Reshaping a nanobody against a GyrI-like protein

The target was a GyrI-like domain-containing protein from Bacilli, possibly one domain of a longer chain. The binder was a 122-residue nanobody, and both chains are numbered sequentially as shown.

Target sequence: MEVRIEEKDAFNIVGVTKRVPIRFEGLNAEIIELAQSITASQHDTMNCLNDLYPHQVVNASFDFDDTRFEGKGELTHMIGFITAKDNPTDELKQLHVESGTWAVFPSTGPFPQTLQDIWGMIYAEWLPESDYIVTAGPEISFTQNNNSEIKYSEIWLPVKKK

Starting nanobody: QVQLQESGGGLVQPGGSLRLSCSASGSDRIIDAMGWYRQALGKQRELVANILSDGNTKYIDSVKGRFTISRDNAKNMVYLQMNSLKPEDTAVYFCNAIELLTGRGIIFDEYWGQGTQVTVSS

Predicted starting complex, target first:
């Protein structure tokens, strides 16, 4: 499993949010409803906020309930763009992310199985053996869409040294 | 990569029926959600009907009782049976698909078809 430790400047994520149940398995209809709620106007606005890498939509999860590791409770899910700009409309939400240290997990493989495996290994294997702890920032992921069954993805985990 | 291909649009008189089909290729998985959106001239694209891999459906109020969404999970096909068509149903209809996995993180991707024109006119 590859990992990079990166220092990132502060940024915003601008997009749509929903409080959704935490589920380790099965269908999460609430996230599907969030994705389907995005209007054409919202899409157009978000696409104008593509000034920072990865220059595409990302998934971000934050504000996890304390029961997260029991597969219970809720989290806030966000579908949006990473940008240095401020949110230009009251139709979208903004999450400000402070500068800090990130563990970045790049992967190339079949979507979505490769990402599912990487997420499991991060918490079960990498994090316990690392010199890092998870901080309060959002957990971010994206997948590059291409003409292949083999897709490039990144998972960004906010961390600091123990 | 999932690719979506719509068919079944056309010109029909008020009160008539059409059946839209959408095939999804490029995935060996059952797709978590499939659905239909429409965009009328000068309007924003709107969700019409949605069906999840477990068979649960949703419809906008203006089509309830007239439209029926269904899917064939083995073939990754989705269908929209449109009955009692009205002039206000005139739009380009787009197939949509969502792949979503949950666990310790959330994995999401969304796909769109090219659209098929439905015109309801006397």
């Amino acid at each position: 499993m590859e990992v990079r430790i990166e220092e990132k400047d502060a940024f915003n994520i601008v997009g749509v949010t929903k409080r959704v149940p935490i589920r380790f398995e099965g269908l999460n209809a609430e996230i599907i409803e969030l994705a389907q709620s995005i209007t054409a106007s919202q899409h157009d606005t978000m696409n104008c906020l593509n000034d920072l890498y990865p220059h595409q939509v990302v998934n971000a999860s934050f504000d996890f309930d304390d029961t997260r590791f029991e597969g219970k409770g809720e989290l806030t899910h966000m579908i949006g763009f990473i940008t240095a700009k401020d949110n230009p409309t009251d139709e979208l939400k903004q999450l400000h992310v402070e500068s800090g240290t990130w563990a970045v997990f790049p992967s190339t493989g079949p979507f979505p199985q490769t990402l599912q495996d990487i997420w499991g290994m991060i918490y079960a294997e990498w994090l316990p053996e690392s010199d890092y702890i998870v901080t309060a920032g959002p957990e971010i992921s994206f997948t590059q869409n291409n003409n292949s069954e083999i897709k490039y993805s990144e998972i960004w985990l906010p961390v600091k040294k123990k | 990569q999932v690719q979506l291909q719509e068919s079944g649009g056309g010109l029909v008189q008020p009160g008539g029926s059409l059946r839209l089909s959408c095939s999804a290729s490029g995935s060996d998985r059952i797709i978590d959600a499939m659905g239909w959106y429409r965009q009328a001239l000068g309007k924003q694209r709107e969700l019409v009907a949605n069906i999840l891999s477990d068979g649960n459906t949703k419809y906008i109020d203006s089509v309830k009782g007239r439209f029926t969404i269904s899917r064939d999970n083995a073939k990754n096909m989705v269908y929209l049976q449109m009955n009692s068509l009205k002039p206000e149903d005139t739009a380009v209809y787009f197939c949509n698909a969502i792949e979503l996995l949950t666990g310790r993180g959330i994995i999401f991707d969304e796909y769109w078809g090219q659209g098929t024109q439905v015109t309801v006119s006397s």

The site included a target loop and helix running from R23 to Q36, the region around R68, and a stretch from F111 to Y123. The nanobody met it mostly through CDR3, with help from CDR1, CDR2 and the framework. All structures were computed, and every effect reported here rests on a prediction model's rating of the interface, not on measurement. Each round was made from, and compared with, the best design so far, called the baseline.

Round 1 made the swap L52->V in CDR2, where the leucine lay against target L27 and I32. Predicted affinity decreased, and the model could not place the variant reliably. Valine is a carbon shorter and may have fallen short of this hydrophobic pair.

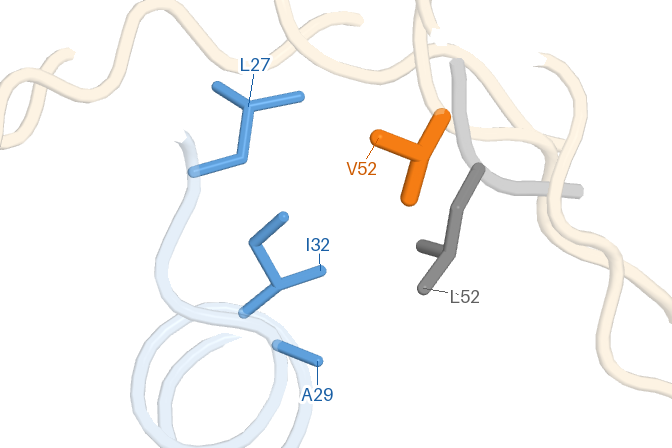
L52->V near target L27, A29 and I32, with the old side chain gray, the new one orange and target residues blue, as in all close-ups. In every panel, a dashed line is a polar contact in that particular model; only those that persist from model to model count as bonds in the text.

Round 2 tried N96->R + E99->Q in CDR3, where the old residues only grazed target Q36 and F111, respectively. The pair decreased predicted affinity and left the pose uncertain. Both swaps made the loop more positive, but such faint contacts did not explain the loss.

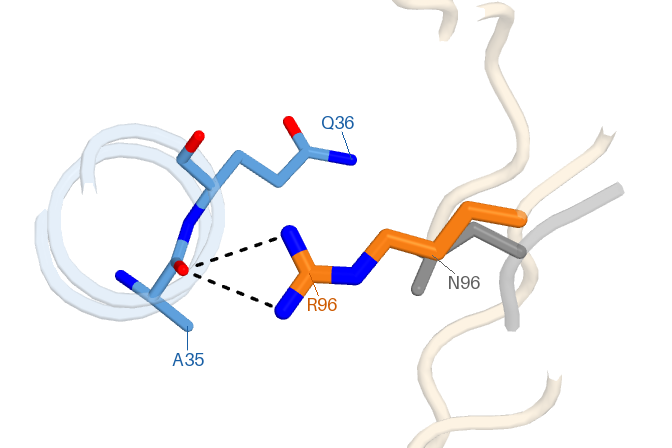
N96->R near target A35 and Q36.

Round 3 tested R104->V in CDR3. The arginine rested on target Y123, and its backbone hydrogen-bonded to target R68. Predicted affinity increased greatly, and the variant became the baseline. Valine kept those contacts and added target F69, while binder D109 gained a salt bridge to target K151. A nonpolar side chain probably suited these aromatic neighbors better than a positive charge close to the target's own arginine.

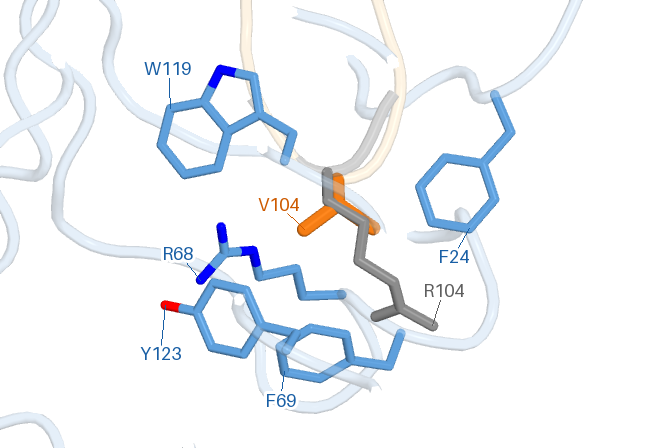
R104->V among target F24, R68, F69, W119 and Y123.

In round 4 the swap was L100->I, at a CDR3 leucine touching target N28, I31 and I32. Predicted affinity decreased sharply. Isoleucine held the two target isoleucines but lost N28, and new contacts from binder Q1 to target K151 and binder D54 to target L27 did not compensate. Since the side chains are isomers, shape was the likely cause: isoleucine branches nearer the backbone.

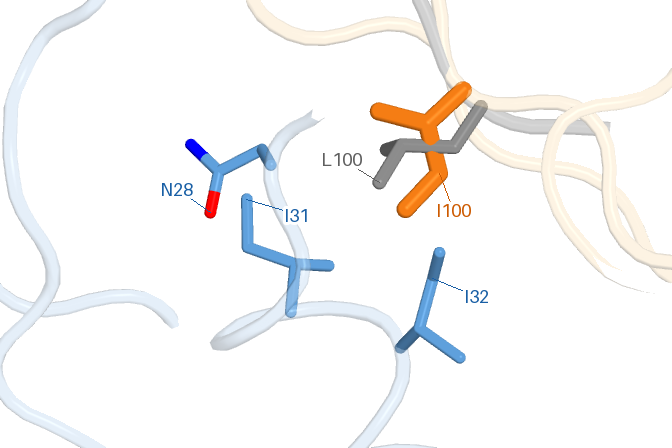
L100->I beside target N28, I31 and I32.

Round 5 combined S27->P + L100->I + I106->L + F108->M. Binder S27 in CDR1 had no steady partner. In CDR3, L100 sat as before, I106 lay on target I31 and H77, and F108 on target A35. A large decrease in predicted affinity followed, with no dependable pose. L100->I had been costly alone and might have sufficed, so little was learned about the others.

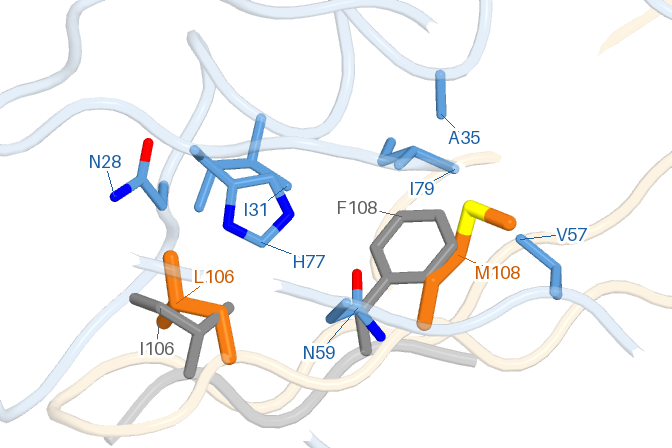
I106->L and F108->M with target N28, I31, A35, V57, N59, H77 and I79.

Round 6 made V104->G, at the valine touching target F69 and Y123 and bonded through its backbone to target R68. Predicted affinity decreased steeply, and no convincing complex emerged. Glycine can still form a backbone hydrogen bond, so the likelier causes were lost side-chain packing and a looser loop.

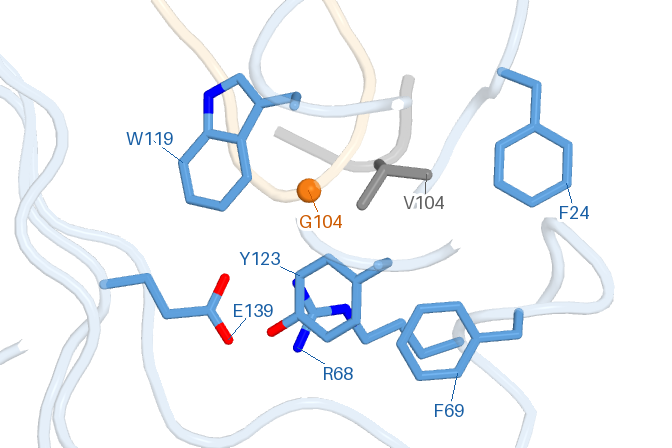
V104->G amid target F24, R68, F69, W119, Y123 and E139.

Round 7 brought S53->F + G103->Q + G105->S + F108->L. Binder S53 in CDR2 brushed target L27, G103 brushed target R23 and F24, G105 brushed target W119, and F108 rested on target A35. The set greatly decreased predicted affinity, and its placement was unreliable. Glycines allow tight turns, so replacing both may have distorted CDR3, though no swap was isolated.

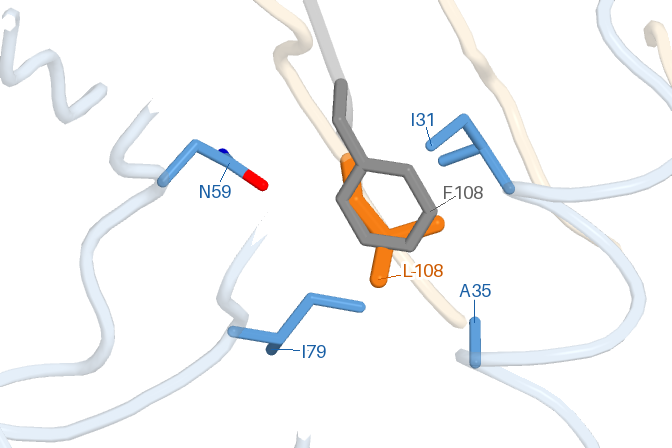
F108->L near target I31, A35, N59 and I79.

Round 8 tested I106->T, where the isoleucine lay against target I31 and H77. The decrease in predicted affinity was large, and the model settled on no clear pose. Threonine keeps the branching but is smaller and more polar, so this baseline may have relied on the packing that isoleucine supplied.

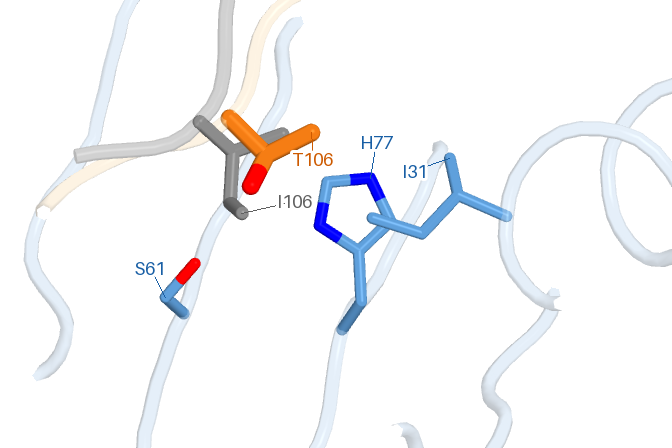
I106->T beside target I31, S61 and H77.

Round 9 applied E99->S + L101->S + T102->P + Y111->V, all in CDR3. Binder E99 touched target F111, L101 touched target P112, and Y111 grazed target F111 and K151. Binder T102 hydrogen-bonded to the backbone of target R23 and lay on target N28. Predicted affinity decreased heavily, without a trustworthy pose. Three side chains shrank and proline constrained the loop, and any of these changes could have contributed.

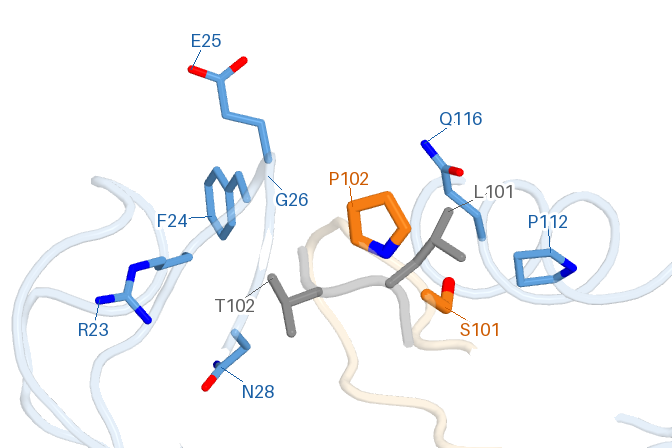
T102->P and L101->S with target R23, F24, E25, G26, N28, P112 and Q116.

Round 10 tried N50->P + I98->S + L101->K + V104->T. Binder N50 in CDR2 hydrogen-bonded to target Q36, I98 lay on target I32 and Q36, L101 on target P112, and V104 on target F69 and Y123. There was a large decrease in predicted affinity, and the binder's position became doubtful. Making three nonpolar contact residues polar while introducing a proline plausibly disturbed both packing and local structure.

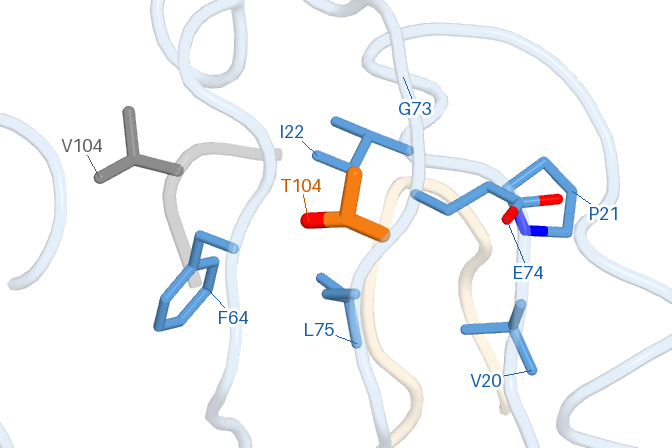
V104->T, with the variant laid onto the earlier design's pose, shown with target V20, P21, I22, F64, G73, E74 and L75.

Round 11 paired V104->Y + I107->D. The valine sat as before, and the CDR3 isoleucine touched target F111, L115, Q116 and W119. Predicted affinity increased greatly, and both swaps entered the baseline. Binder Y104 kept the backbone bond to target R68 and spread across target F24, F69, W119, G120 and Y123. Binder D107 stayed on target F111 and hydrogen-bonded to target strand residues N59 and S141. Binder L101 now reached target F111 and L115, D54 met target L27, and T102 lost its bond to target R23. The ring probably filled the aromatic pocket better while the aspartate found polar partners, but their shares of the gain could not be separated.

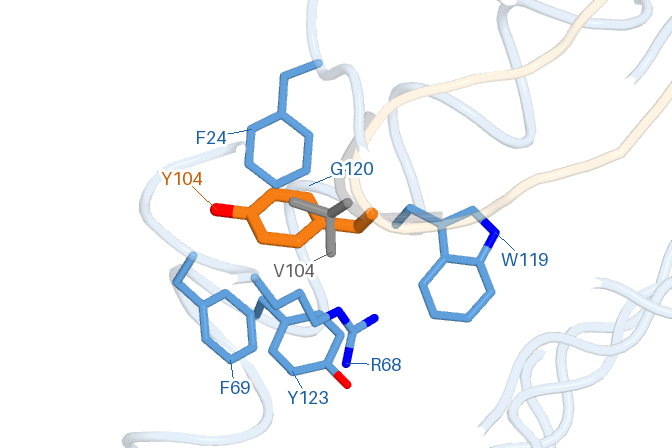
V104->Y among target F24, R68, F69, W119, G120 and Y123.

Round 12 made A33->Y + L101->Y. The CDR1 alanine touched target I32, and the leucine lay along target F111, P112, L115 and Q116. Predicted affinity decreased. Binder Y101 traded target F111 for W119, and Y33 reached target I32 and Q36. Binder Y37, T102 and I106 gained hydrogen bonds, but N50 lost its bond to target Q36, I98 left target I32, and Q44 left target A40. The ring at 33 may have crowded its neighbors on that helix, although neither swap was tested alone.

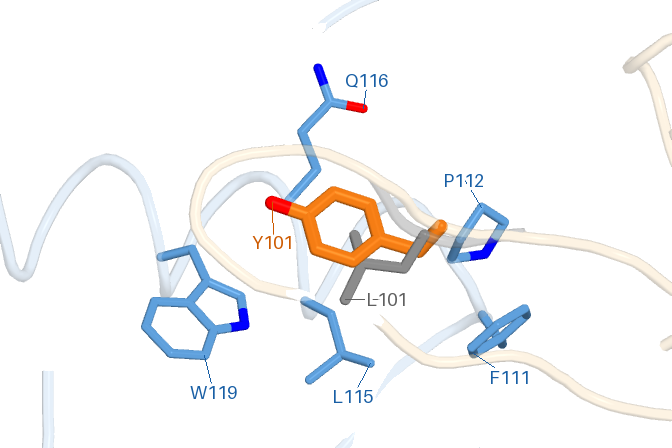
L101->Y beside target F111, P112, L115, Q116 and W119.

Round 13 combined D32->A + Y104->N + G105->Y + F108->L. Binder D32 in CDR1 grazed target L27 and I32, Y104 filled the aromatic pocket, G105 grazed target W119, and F108 lay on target A35, N59 and I79. Predicted affinity decreased sharply, and the nanobody took a different pose. Binder N104 moved to target V57 and T143, Y105 met target N28, I31 and I32, and A32 and L108 made only faint contact. Removing the ring at 104 while adding one next door may have shifted the loop.

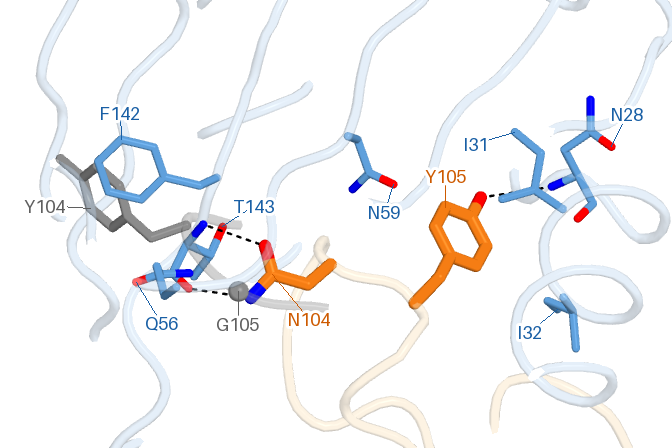
Y104->N and G105->Y, with the old binder laid onto the new pose, near target N28, I31, I32, Q56, N59, F142 and T143.

Round 14 tested G105->R alone, at the glycine that brushed target W119. It caused a large decrease in predicted affinity. The arginine touched target F64 and W119 and formed a salt bridge with target E139, but binder Q1, D54 and L101 lost contacts with target K151, L27 and F111, respectively. Accommodating a side chain here apparently cost more than the salt bridge returned.

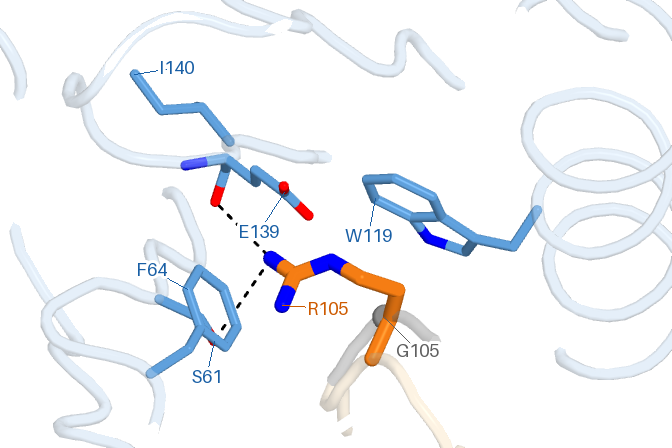
G105->R among target S61, F64, W119, E139 and I140.

Round 15 applied R29->I + Y104->F + I106->N + D109->W. Binder R29 in CDR1 touched target P112, Y104 occupied its pocket, and I106 lay on target I31, L75 and H77. Binder D109 touched target F111 and paired with target K151. Predicted affinity was essentially unchanged, and the baseline stood. Binder F104 reproduced the tyrosine's contacts, suggesting that the hydroxyl was dispensable. Binder I29 only grazed P112 and N106 kept just I31, whereas W109 covered target F111, T143, N145 and K151. Gains may have offset losses, or this baseline may have depended less on I106 than the earlier one.

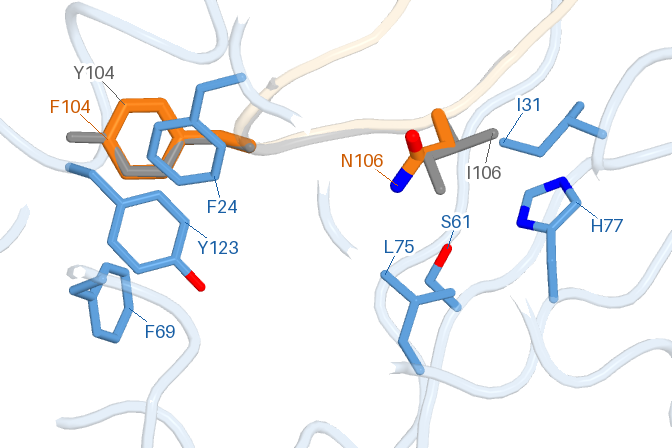
Y104->F and I106->N with target F24, I31, S61, F69, L75, H77 and Y123.

Round 16 tried D32->F + N50->R + I98->Y + Y104->L. Binder D32 grazed target L27 and I32, N50 bonded to target Q36, I98 lay on target I32 and Q36, and Y104 filled its pocket. The combination decreased predicted affinity. Binder L104 kept the pocket contacts except target G120, R50 exchanged the Q36 bond for a salt bridge with target E33, and both new rings met target I32. Binder L52 and L100 lost I32, so the added bulk may have displaced useful packing.

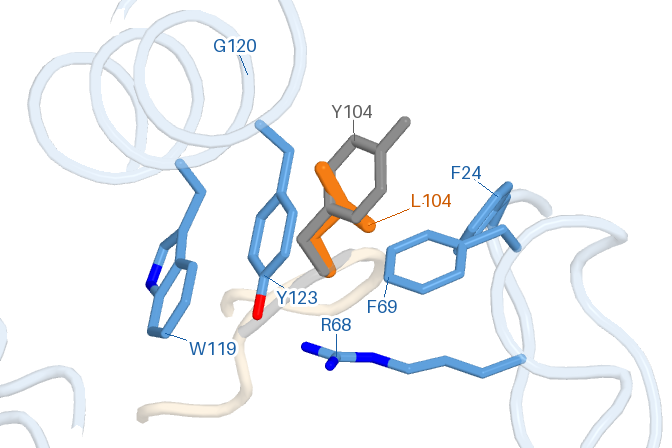
Y104->L among target F24, R68, F69, W119, G120 and Y123.

Round 17 paired L101->M + F108->L. The leucine lay along target F111, P112, L115 and Q116, and the phenylalanine on target A35, N59 and I79. Predicted affinity held about level, and neither swap was kept. Methionine extended the contacts to target W119, while L108 only skimmed its neighbors. The effects may have canceled, but F108->L by itself seemed an unlikely explanation for rounds 7 and 13.

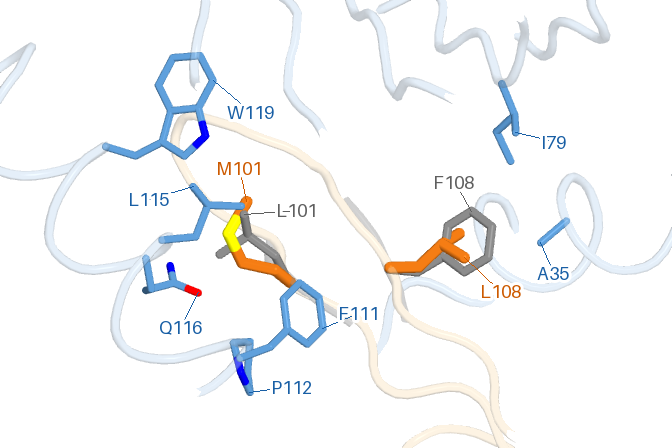
L101->M and F108->L with target A35, I79, F111, P112, L115, Q116 and W119.

Round 18 made R29->V + N50->T + L101->Y + D109->L. Binder R29 touched target P112, N50 bonded to target Q36, L101 lay along target F111 to Q116, and D109 touched target F111 and paired with target K151. Predicted affinity increased, and all four swaps were carried forward. Binder V29 had no steady partner, while T50 both bonded to and rested on Q36. Binder Y101 added target W119, this time keeping F111, and L109 gave up the salt bridge to cover target F111, T143, N145 and K151. The backbone of binder I106 gained a bond to target S141, although T102 and G103 lost hydrogen bonds. Broader packing around F111 may have driven the gain, but no single swap could be credited, and L101->Y had also been part of the decrease in round 12.

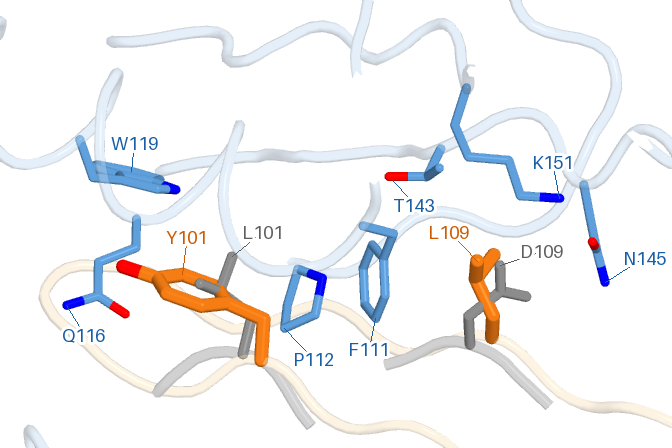
L101->Y and D109->L with target F111, P112, Q116, W119, T143, N145 and K151.

That variant was the best overall, with a confidently modelled interface and predicted affinity far above the start. Its net changes were R29->V + N50->T + L101->Y + R104->Y + I107->D + D109->L.

Final nanobody: QVQLQESGGGLVQPGGSLRLSCSASGSDVIIDAMGWYRQALGKQRELVATILSDGNTKYIDSVKGRFTISRDNAKNMVYLQMNSLKPEDTAVYFCNAIELYTGYGIDFLEYWGQGTQVTVSS

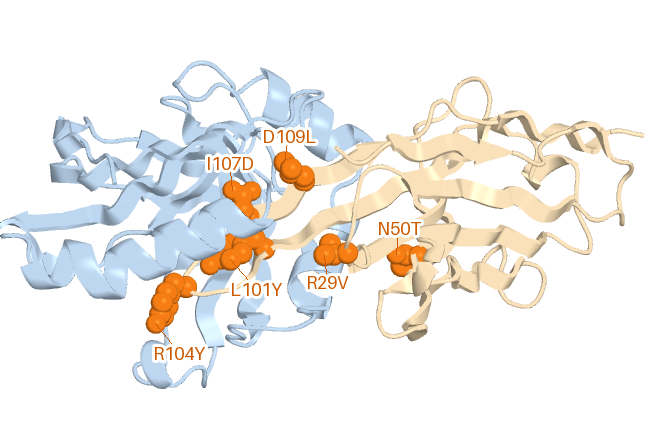
The whole final complex, with the target pale blue, the binder pale orange and side chains that differ from the start as orange spheres.

The predictions favored an interface carried by CDR3. At binder 104 they favored a large nonpolar side chain, tyrosine or probably phenylalanine, in the pocket of target F24, F69, W119 and Y123, with the backbone bonded to target R68. They favored leucines at binder 52 and 100 against target I32 and its neighbors, and isoleucine at 106 against target I31 and H77, though asparagine was tolerated there in one combination. With support only from combined swaps, they also favored aspartate at binder 107 for target N59, S141 and T143, sizable hydrophobic residues at 101 and 109 around target F111, and a small polar residue at 50 for target Q36.

They disfavored valine at binder 52, isoleucine at 100, arginine or glycine at 104, and threonine at 106. Every design replacing binder G105 fared much worse, and both designs that put a ring at binder 32 or 33 lost ground. New salt bridges did not reliably raise predicted affinity when existing packing was lost alongside them.